# Substitutions in an antibody Fv against a Deinococcus acetyltransferase-like protein

The starting design is an antibody Fv that prediction cannot place reliably on its target, an acetyltransferase-like protein from Deinococcus. All structures and binding effects here come from modelling the complex, and none is measured.

Target sequence: MTGDLQVRNDAAQSRYELTQGGEVLGYAEYEAQGDTLDFTHTQVSEEHQGEGLGERLVRGALDDVRAQGQKVIASCPFVGSFIRKHAEYGDLLA

Starting design: VH: EVQLVQSGAEVKKPGSSVKVSCKASGYNFIGTHSHWVRQAPGQSLEWIGYIKPISGKTDYNQKFKNRATLTVDNPTNTAYMELSSLRSEDTAFYYCVNGIVGKEYWGQGTLVTVSS VL: DIQLTQSPSTLSASVGDRVTITCRASESLSENGENFLTWFQQKPGKAPKLLMYAADELESGVPSRFSGSGSGTEFTLTISSLQPDDFATYYCQQYYSHPYSFGQGTKVEVK

Computed backbone of the complex, before any changes:
């Protein structure tokens, strides 16, 4: 399952997507405010709930945010909890 | 260190309005959410709503939607809660609560007493 | 709107007792493998103090005698060995959906 998972930013839709073989398995929506991305909603498809894909998605998204020199607001409780559990991402909070 | 300092206690007459302030320090005010919660004496807590300082976006508990107004003054790192058309059942401690979901900092509370 | 019901409403206990408080939600608070429930402690005249988030993640500085468990609609706060500092009122709160809501509280008082 996880071997060909990709996380990419679809800026046109203002969301990060977790994909496998072109299929979107989940997404993390954001609202951009300058160099800050406000993550507002995280959803993994019903078929894939409970597989750890939400954490994989958020990790990939936050890794990209760091690479772009951006900051984060965690309006989505899933992203907020992820950052609290993974202190290495705490520096990204606006 | 993070501090949220609220304005002092208020005594109001029915039908009037109150505006409670909450000044934040020790963190990036714009980068968080500002929530308001109240607690009538001896009762449980009640969420009033929130405002995102970065965008001004608000969401209100429907119970308060026509009477509560949440605003921010970003240059002063201050959030405000205004409640209009006050009634005796609005007597409560009002708290500002800022931060990210699951880790919030609380102000000291402001007692608003509504009596004739 | 999501209602939270705590049981018991009042609990009499002695220092050293194991204390268990239950919070039941009218709808599931679980999504994406995460539970969106917080426990607070409140003492008279004080603002509530965060104990844990995500149902079982202890806030920094909270003693390890506090623990949480549960998923879906049923959650439990446990104090393994009650200390004098633990006599207080405890609230659960959901942050799954707006409006956020709180349980009615459980008062833990000296026996």
């Amino acid at each position: 399952m996880t071997g060909d998972l990709q996380v990419r930013n679809d800026a046109a839709q203002s969301r990060y997507e977790l994909t496998q073989g072109g299929e979107v398995l989940g997404y993390a929506e954001y609202e951009a405010q300058g160099d800050t991305l406000d993550f507002t909603h995280t959803q993994v498809s019903e078929e894939h709930q409970g597989e750890g894909l939400g954490e994989r998605l958020v990790r990939g998204a936050l890794d990209d945010v760091r690479a772009q020199g951006q900051k984060v607001i965690a309006s989505c409780p899933f992203v907020g909890s992820f950052i609290r559990k993974h202190a290495e991402y705490g520096d990204l909070l606006a | 260190e993070v501090q949220l300092v609220q304005s002092g206690a208020e005594v109001k007459k029915p039908g009037s309005s109150v505006k409670v302030s909450c000044k934040a320090s020790g963190y990036n005010f714009i980068g968080t959410h500002s929530h308001w919660v109240r607690q009538a004496p001896g009762q449980s807590l009640e969420w009033i709503g929130y405002i995102k300082p970065i965008s001004g976006k608000t969401d209100y508990n429907q119970k308060f939607k026509n009477r509560a107004t949440l605003t921010v003054d970003n240059p002063t790192n201050t959030a405000y809660m205004e409640l209009s058309s006050l009634r005796s059942e609005d007597t409560a401690f009002y708290y500002c609560v800022n931060g990210i979901v699951g880790k919030e900092y609380w102000g000291q509370g402001t007692l608003v007493t509504v009596s004739s | 709107d999501i209602q939270l019901t705590q049981s018991p409403s009042t609990l009499s206990a002695s220092v050293g007792d194991r204390v268990t408080i239950t919070c039941r939600a009218s709808e599931s608070l679980s999504e994406n493998g995460e539970n969106f429930l917080t426990w607070f402690q409140q003492k008279p005249g004080k603002a509530p103090k965060l104990l844990m988030y995500a149902a079982d993640e202890l806030e920094s500085g909270v003693p390890s005698r506090f623990s949480g468990s549960g998923s879906g609609t049923e959650f439990t706060l446990t104090i393994s060995s009650l200390q004098p500092d633990d006599f207080a009122t405890y609230y659960c709160q959901q942050y799954y959906s707006h409006p956020y809501s709180f349980g009615q509280g459980t008062k833990v008082e000296v026996k």

Residues are numbered sequentially along each chain, without an antibody numbering scheme. Each step modifies the running best and is compared with it.

## Step 1: heavy-chain I100R

Checked in silico, heavy-chain I100R looks like a downgrade. This CDR-H3 position trades a hydrophobic side chain for a long, positive one. Neither version docks convincingly, so contacts cannot explain the loss. The starting design stays.

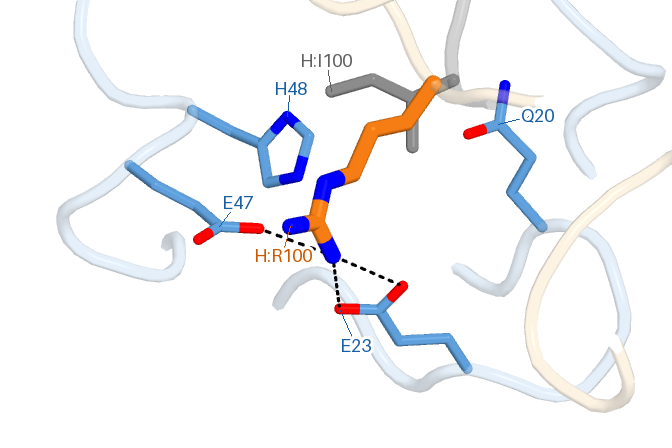
Heavy-chain I100R with target Q20, E23, E47 and H48, the old binder laid onto the new pose (old side chain gray, new orange, target residues blue). In every panel, a dashed line is a polar contact in that particular model; the text goes by what most predictions agree on, which may be fewer bonds.

## Step 2: heavy-chain H33N, light-chain E31L and Y100W

Bearing heavy-chain H33N with light-chain E31L and Y100W, the binder is predicted to bind more strongly. A definite pose emerges. Heavy-chain N33 in CDR-H1 hydrogen bonds to target S75, light-chain L31 in CDR-L1 grazes target T42, Q43, Q49 and F78, and light-chain W100 in CDR-L3 makes no consistent contact. Credit cannot be divided, and all three enter the running best.

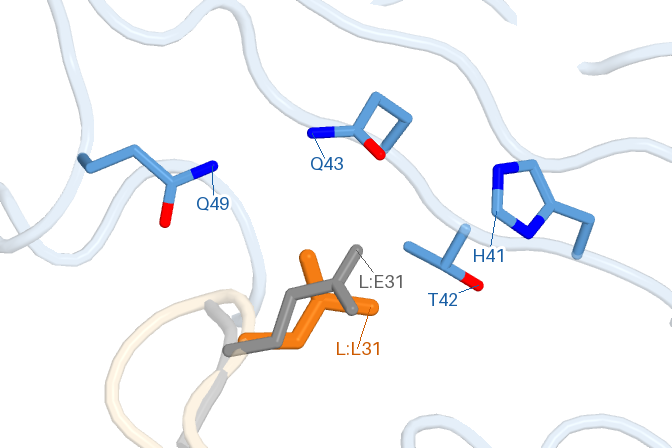
Light-chain E31L with target H41, T42, Q43 and Q49.

## Step 3: heavy-chain K52Y

The computed verdict on heavy-chain K52Y is strongly detrimental. The CDR-H2 lysine forms salt bridges with target E31 and D38, two acidic strand residues. Neutral tyrosine cannot replace that pairing, which probably explains why the pose becomes uncertain. Lysine stays.

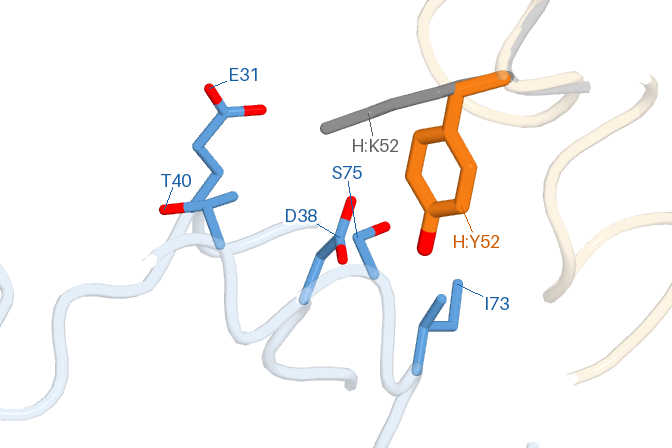
Heavy-chain K52Y laid onto the earlier pose, with target E31, D38, T40, I73 and S75.

## Step 4: heavy-chain K57P

Introducing heavy-chain K57P sharply decreases predicted affinity. This second CDR-H2 lysine also pairs with target E31. Proline removes the charge and constrains the backbone, and either could account for the loss of reliable docking. It is dropped.

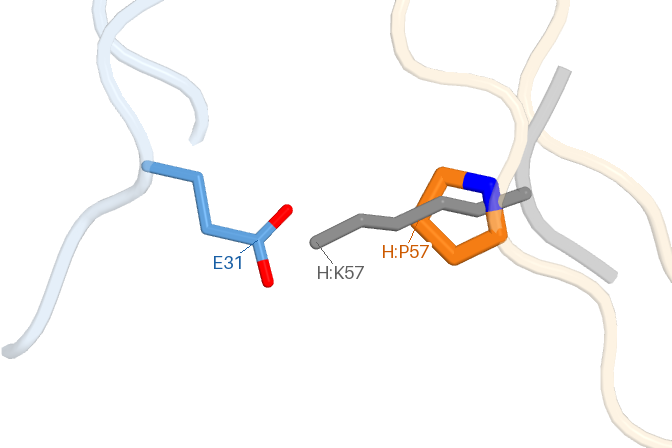
Heavy-chain K57P laid onto the earlier pose, with target E31.

## Step 5: heavy-chain G31E, light-chain E59W

With heavy-chain G31E and light-chain E59W, the modelled complex seems far more loosely bound. Heavy-chain G31 in CDR-H1 brushes target I73 and A94, where a charged side chain may fit poorly. Light-chain E59 in CDR-L2 has no regular partner at this stage. The variant has no dependable pose to show which matters, and is discarded.

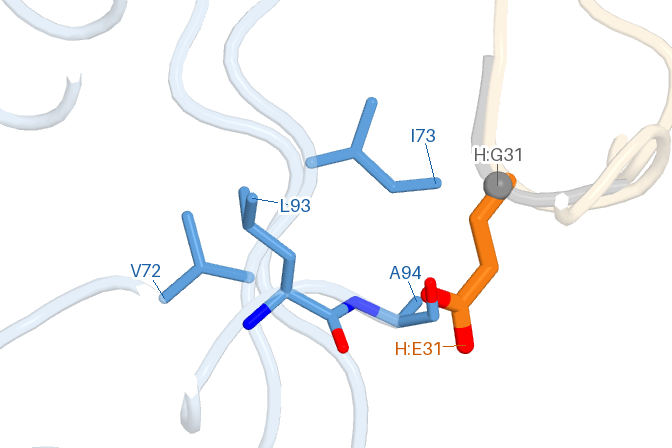
Heavy-chain G31E laid onto the earlier pose, with target V72, I73, L93 and A94.

## Step 6: heavy-chain G31T and V101N, light-chain G33L

In silico, heavy-chain G31T and V101N with light-chain G33L look like a major downgrade. Heavy-chain V101 in CDR-H3 rests against target helix residues G80, I83 and R84, a patch that may suit polar asparagine less well. Replacing two glycines could also restrict the loops, although light-chain G33 has no stable contact. Docking becomes unreliable, and none is kept.

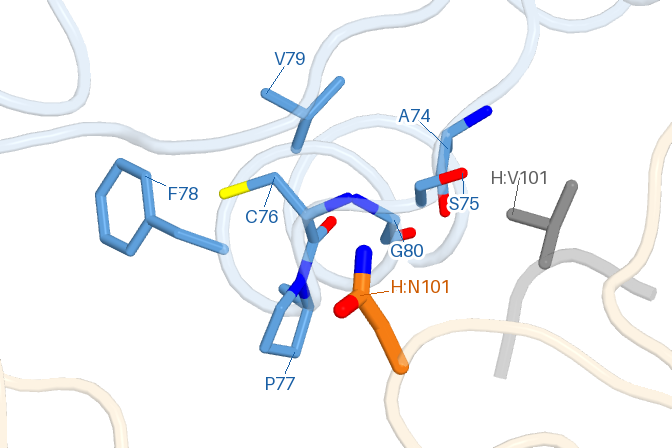
Heavy-chain V101N laid onto the earlier pose, with target A74 through G80.

## Step 7: heavy-chain N28D, light-chain L31I

Carrying heavy-chain N28D and light-chain L31I, the binder is expected to bind much less strongly. Heavy-chain N28 in CDR-H1 hydrogen bonds to the backbone of target A94, and aspartate lacks its donor group. Isoleucine reshapes a side chain that makes only glancing contacts. With the pose unresolved, blame is unclear, and both are dropped.

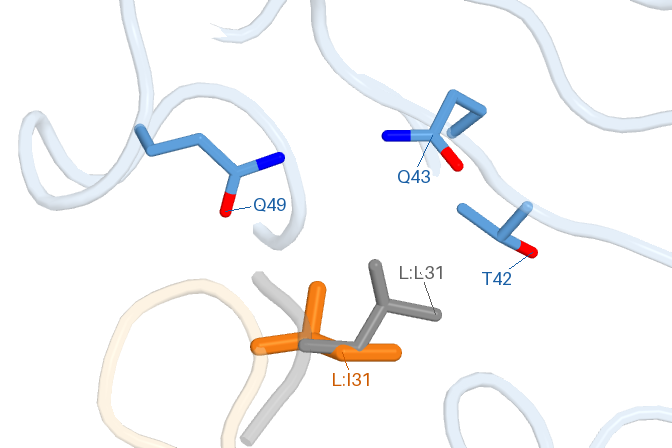
Light-chain L31I laid onto the earlier pose, with target T42, Q43 and Q49.

## Step 8: heavy-chain I30L, light-chain Y53R and E59L

Heavy-chain I30L with light-chain Y53R and E59L is computed to be highly detrimental. Light-chain Y53, a framework residue, lies against target R84, so arginine there could bring like charges together. Heavy-chain I30 only skims target I73, and light-chain E59 is unengaged. Repulsion remains a guess, since the variant finds no clear placement. The running best stands.

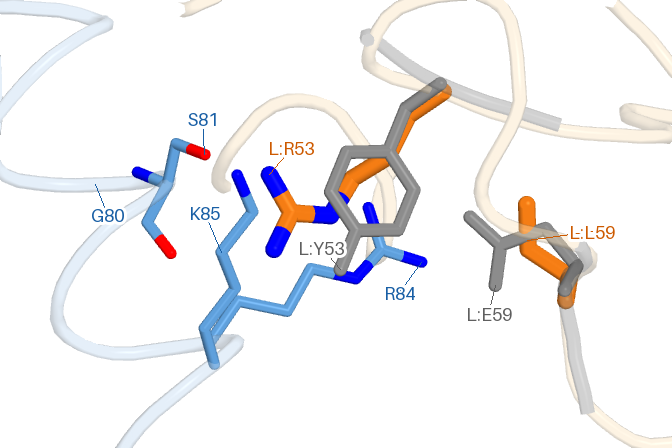
Light-chain Y53R and E59L laid onto the earlier pose, with target G80, S81, R84 and K85.

## Step 9: heavy-chain V101Y, light-chain N32Y and G33S

Introducing heavy-chain V101Y with light-chain N32Y and G33S lowers predicted affinity. Heavy-chain Y101 trades valine's helix packing for contact with target L93 and a hydrogen bond from its own backbone to target R84. Light-chain Y32 in CDR-L1 touches target V44, Q49, G54 and F78, but lacks asparagine's backbone bond to Q49. Light-chain S33 stays unengaged, while light-chain E57 gains a salt bridge to target R84. The gains apparently fail to cover the losses, and the set is dropped.

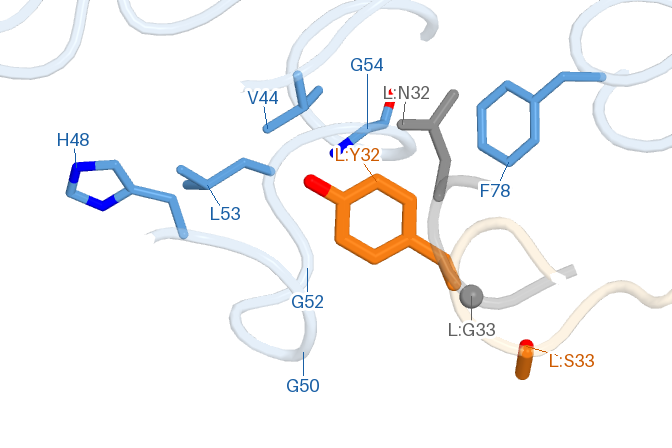
Light-chain N32Y and G33S with target residues including V44, G54 and F78.

## Step 10: light-chain Y95W

With light-chain Y95W, the predicted complex seems much looser. The CDR-L3 tyrosine sits against target P77, a favorable pairing of aromatic ring and proline. Tryptophan may be too large here, as the pose is no longer well defined. Tyrosine stays.

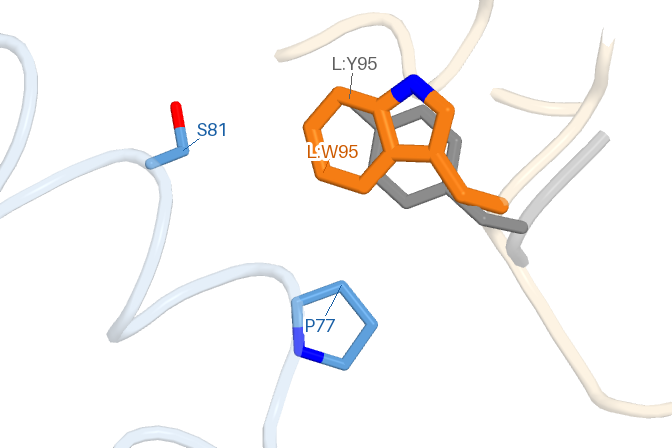
Light-chain Y95W with target P77 and S81.

## Step 11: heavy-chain N28D and V101P, light-chain L31Y

Checked in silico, heavy-chain N28D and V101P with light-chain L31Y look like a downgrade. Heavy-chain D28 touches target A94 without the hydrogen bond. Heavy-chain P101 shifts its packing to target S75 and P77, and its backbone bonds to target R84. Light-chain Y31 gains hydrogen bonds to the backbone of target T42, Q43 and V44, but light-chain N32 loses its bond to target Q49. New bonds alone do not ensure improvement, and none of these substitutions is kept.

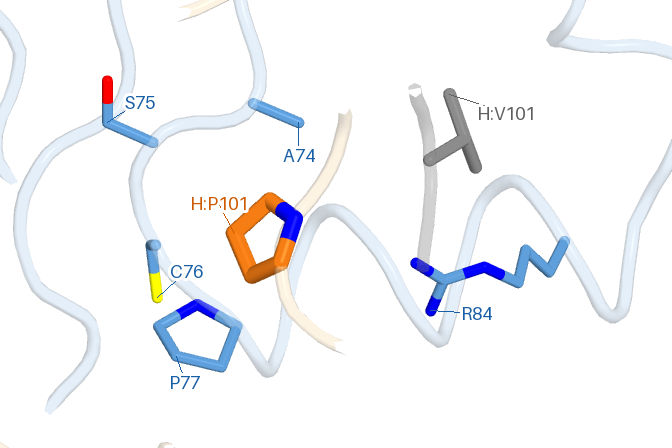
Heavy-chain V101P with target A74 through P77 and R84, the old binder laid onto the new pose.

## Step 12: heavy-chain S55N and G102Y

Bearing heavy-chain S55N and G102Y, the binder is predicted to bind more strongly. In CDR-H2, asparagine turns serine's faint contact with target Q33 into real packing. In CDR-H3, tyrosine lies against target R84, replacing glycine's backbone hydrogen bond. Light-chain N32 also gains a bond to the backbone of target G54. The larger side chains plausibly fill the interface better, and both join the running best.

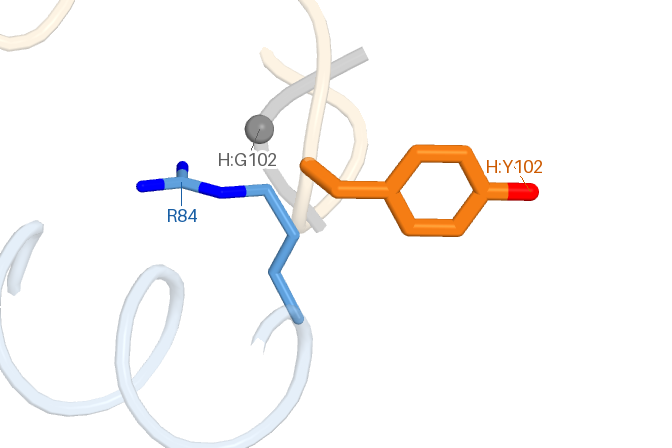
Heavy-chain G102Y with target R84.

## Step 13: light-chain Y96L

The computed verdict on light-chain Y96L is severely detrimental. This CDR-L3 tyrosine only grazes target P77, yet with leucine the docking becomes uncertain. So light a contact does not explain this; the ring may support neighboring loops. Tyrosine is retained.

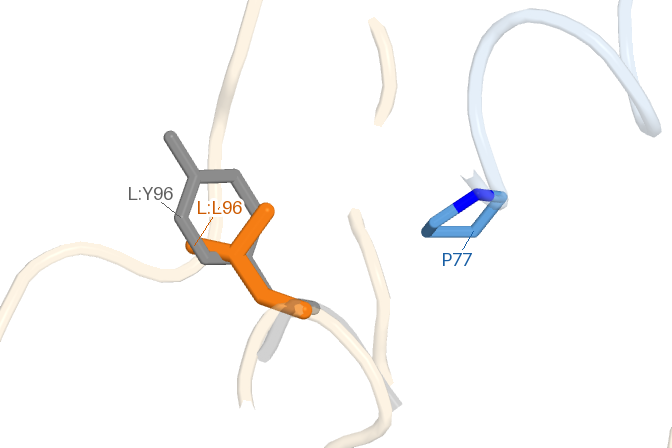
Light-chain Y96L laid onto the earlier pose, with target P77.

## Step 14: heavy-chain K103T

Introducing heavy-chain K103T increases predicted affinity. Neither side chain holds a lasting target contact, but CDR-H3 rearranges. Heavy-chain I100 now rests on target G80, R84 and L93, while heavy-chain V101 releases target G80, I83 and L93. The benefit seems indirect, perhaps through loop shape or less positive charge in a loop facing target R84. This becomes the running best.

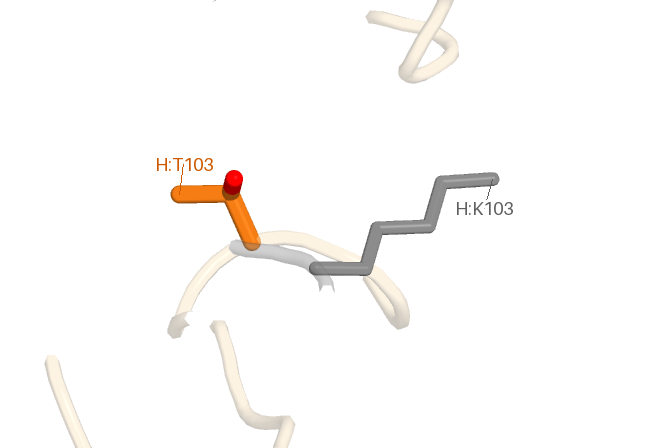
Heavy-chain K103T, with no target residue close enough to draw.

## Step 15: heavy-chain I100W, light-chain N32S and E59Q

With heavy-chain I100W and light-chain N32S and E59Q, the modelled complex seems more loosely bound. Light-chain E59 by now forms a salt bridge with target R84, which neutral glutamine loses. Light-chain S32 bonds to the backbone of target G54 but gives up asparagine's bonds to target T42 and V44. Heavy-chain W100 trades target G80 for I83, and heavy-chain Y102 loses hydrogen bonds to the backbone of target A74 and C76. Any of these losses could contribute, and the set is dropped.

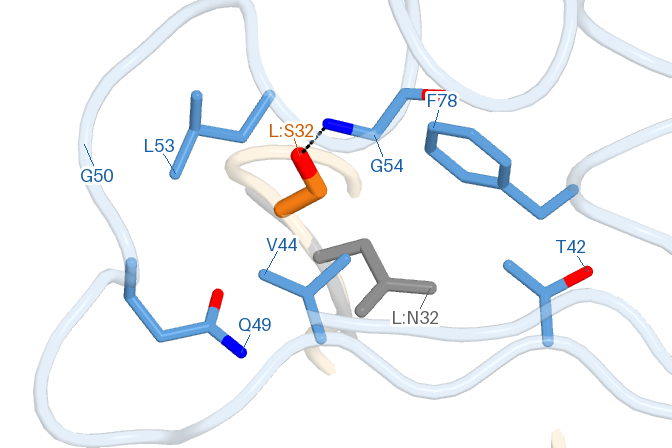
Light-chain N32S with target residues including T42, V44, Q49, G54 and F78.

## Step 16: heavy-chain E104Q

In silico, heavy-chain E104Q looks like a large downgrade. The CDR-H3 glutamate lies against target R84 and forms a salt bridge with it. Glutamine, similar in size but neutral, keeps neither interaction, and heavy-chain I100 loses its packing too. The charge appears to anchor the loop, and glutamate stays.

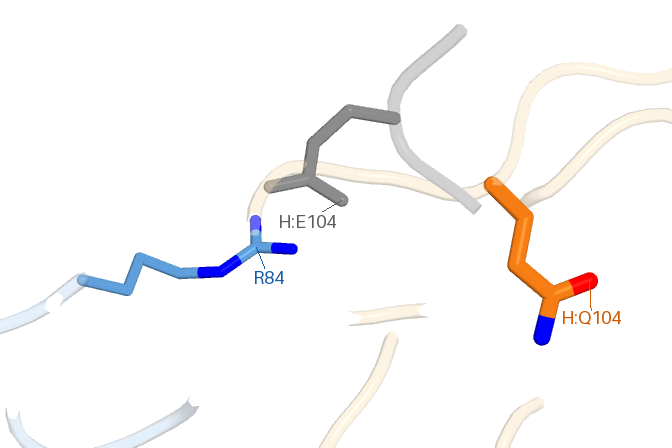
Heavy-chain E104Q with target R84.

## Step 17: heavy-chain K57E and V101I

Carrying heavy-chain K57E and V101I, the binder is expected to bind less strongly. The salt bridge to target E31 gives way to two nearby negative charges. Heavy-chain I101 adds contact with target G80, while heavy-chain I100 loses target R84. The charge reversal is the likelier cause, consistent with K57P, though it is not isolated. Neither is kept.

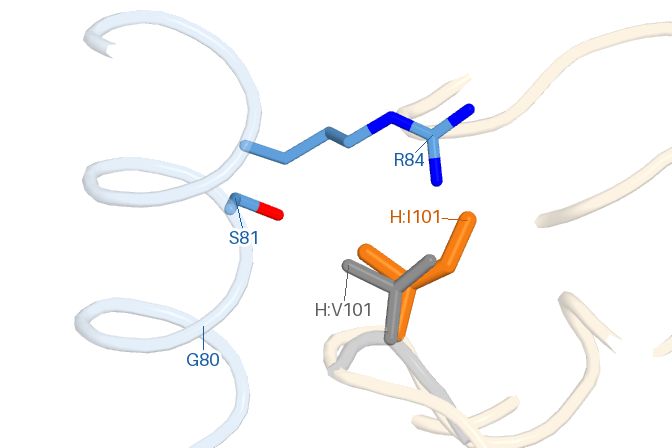
Heavy-chain V101I with target G80, S81 and R84.

## Step 18: heavy-chain N33H, I100N and E104Q

Heavy-chain N33H, I100N and E104Q together are computed to be strongly detrimental. Heavy-chain H33 preserves the hydrogen bond to target S75, but heavy-chain N100 and Q104 both disengage. The pose shifts, and heavy-chain Y102 loses its bonds to target A74 and C76. E104Q alone is already costly, so the roles of the other two remain unclear. All are discarded.

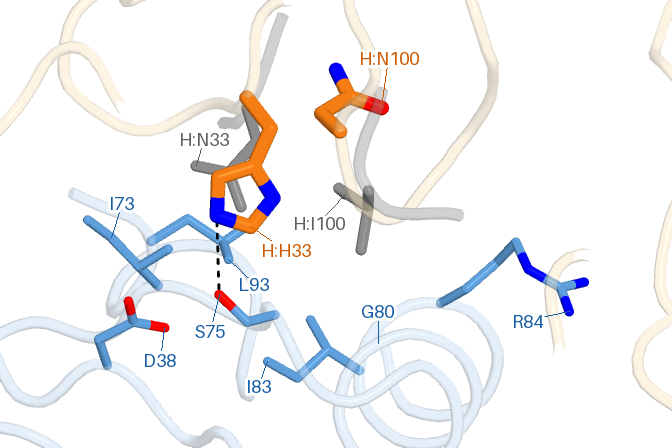
Heavy-chain N33H and I100N with target residues including S75, G80, R84 and L93.

## The final design

The overall best comes from step 14 and carries heavy-chain H33N, S55N, G102Y and K103T with light-chain E31L and Y100W. It is predicted to bind far better than the start, with a confidently modelled interface.

Final design: VH: EVQLVQSGAEVKKPGSSVKVSCKASGYNFIGTNSHWVRQAPGQSLEWIGYIKPINGKTDYNQKFKNRATLTVDNPTNTAYMELSSLRSEDTAFYYCVNGIVYTEYWGQGTLVTVSS VL: DIQLTQSPSTLSASVGDRVTITCRASESLSLNGENFLTWFQQKPGKAPKLLMYAADELESGVPSRFSGSGSGTEFTLTISSLQPDDFATYYCQQYYSHPWSFGQGTKVEVK

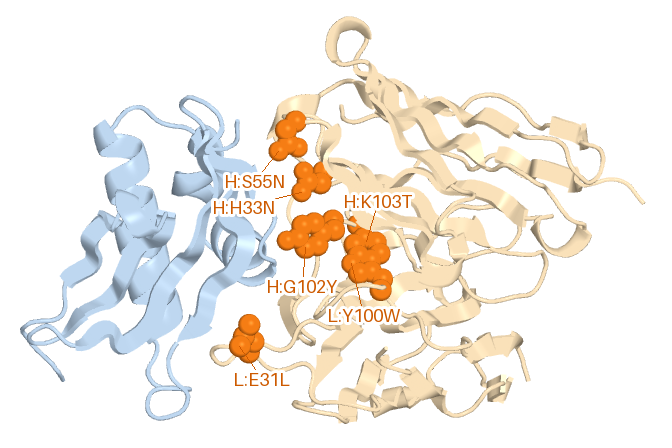
The final complex, target pale blue and binder pale orange, with side chains that differ from the start as orange spheres.

## What this target wants

The predictions favor complementary charge at two sites. Target E31 and D38 take lysines, with heavy-chain K52 reaching both and K57 reaching E31. Target R84 and K85 take glutamates, with heavy-chain E104 and light-chain E59 pairing with R84, and light-chain E34 with K85.

Around these sites, the models favor hydrophobic and aromatic packing. Heavy-chain I100 covers target G80, R84 and L93, while heavy-chain V101 and light-chain Y53 flank R84. Heavy-chain I54 meets target Q33, T36 and I73. Light-chain F36 and Y95 and heavy-chain Y102 surround target P77, with Y102 also bonding to the backbone of target A74 through C76.

Asparagines suit the polar contacts: heavy-chain N28 at target A94, heavy-chain N33 at target S75, heavy-chain N55 at target Q33, and light-chain N32 at target T42, V44 and Q49.

The predictions disfavor removing the charge of heavy-chain K52, K57 or E104, enlarging light-chain Y95, and replacing light-chain Y96 with leucine. They prefer threonine to lysine at heavy-chain 103, so positions without direct contact also deserve attention.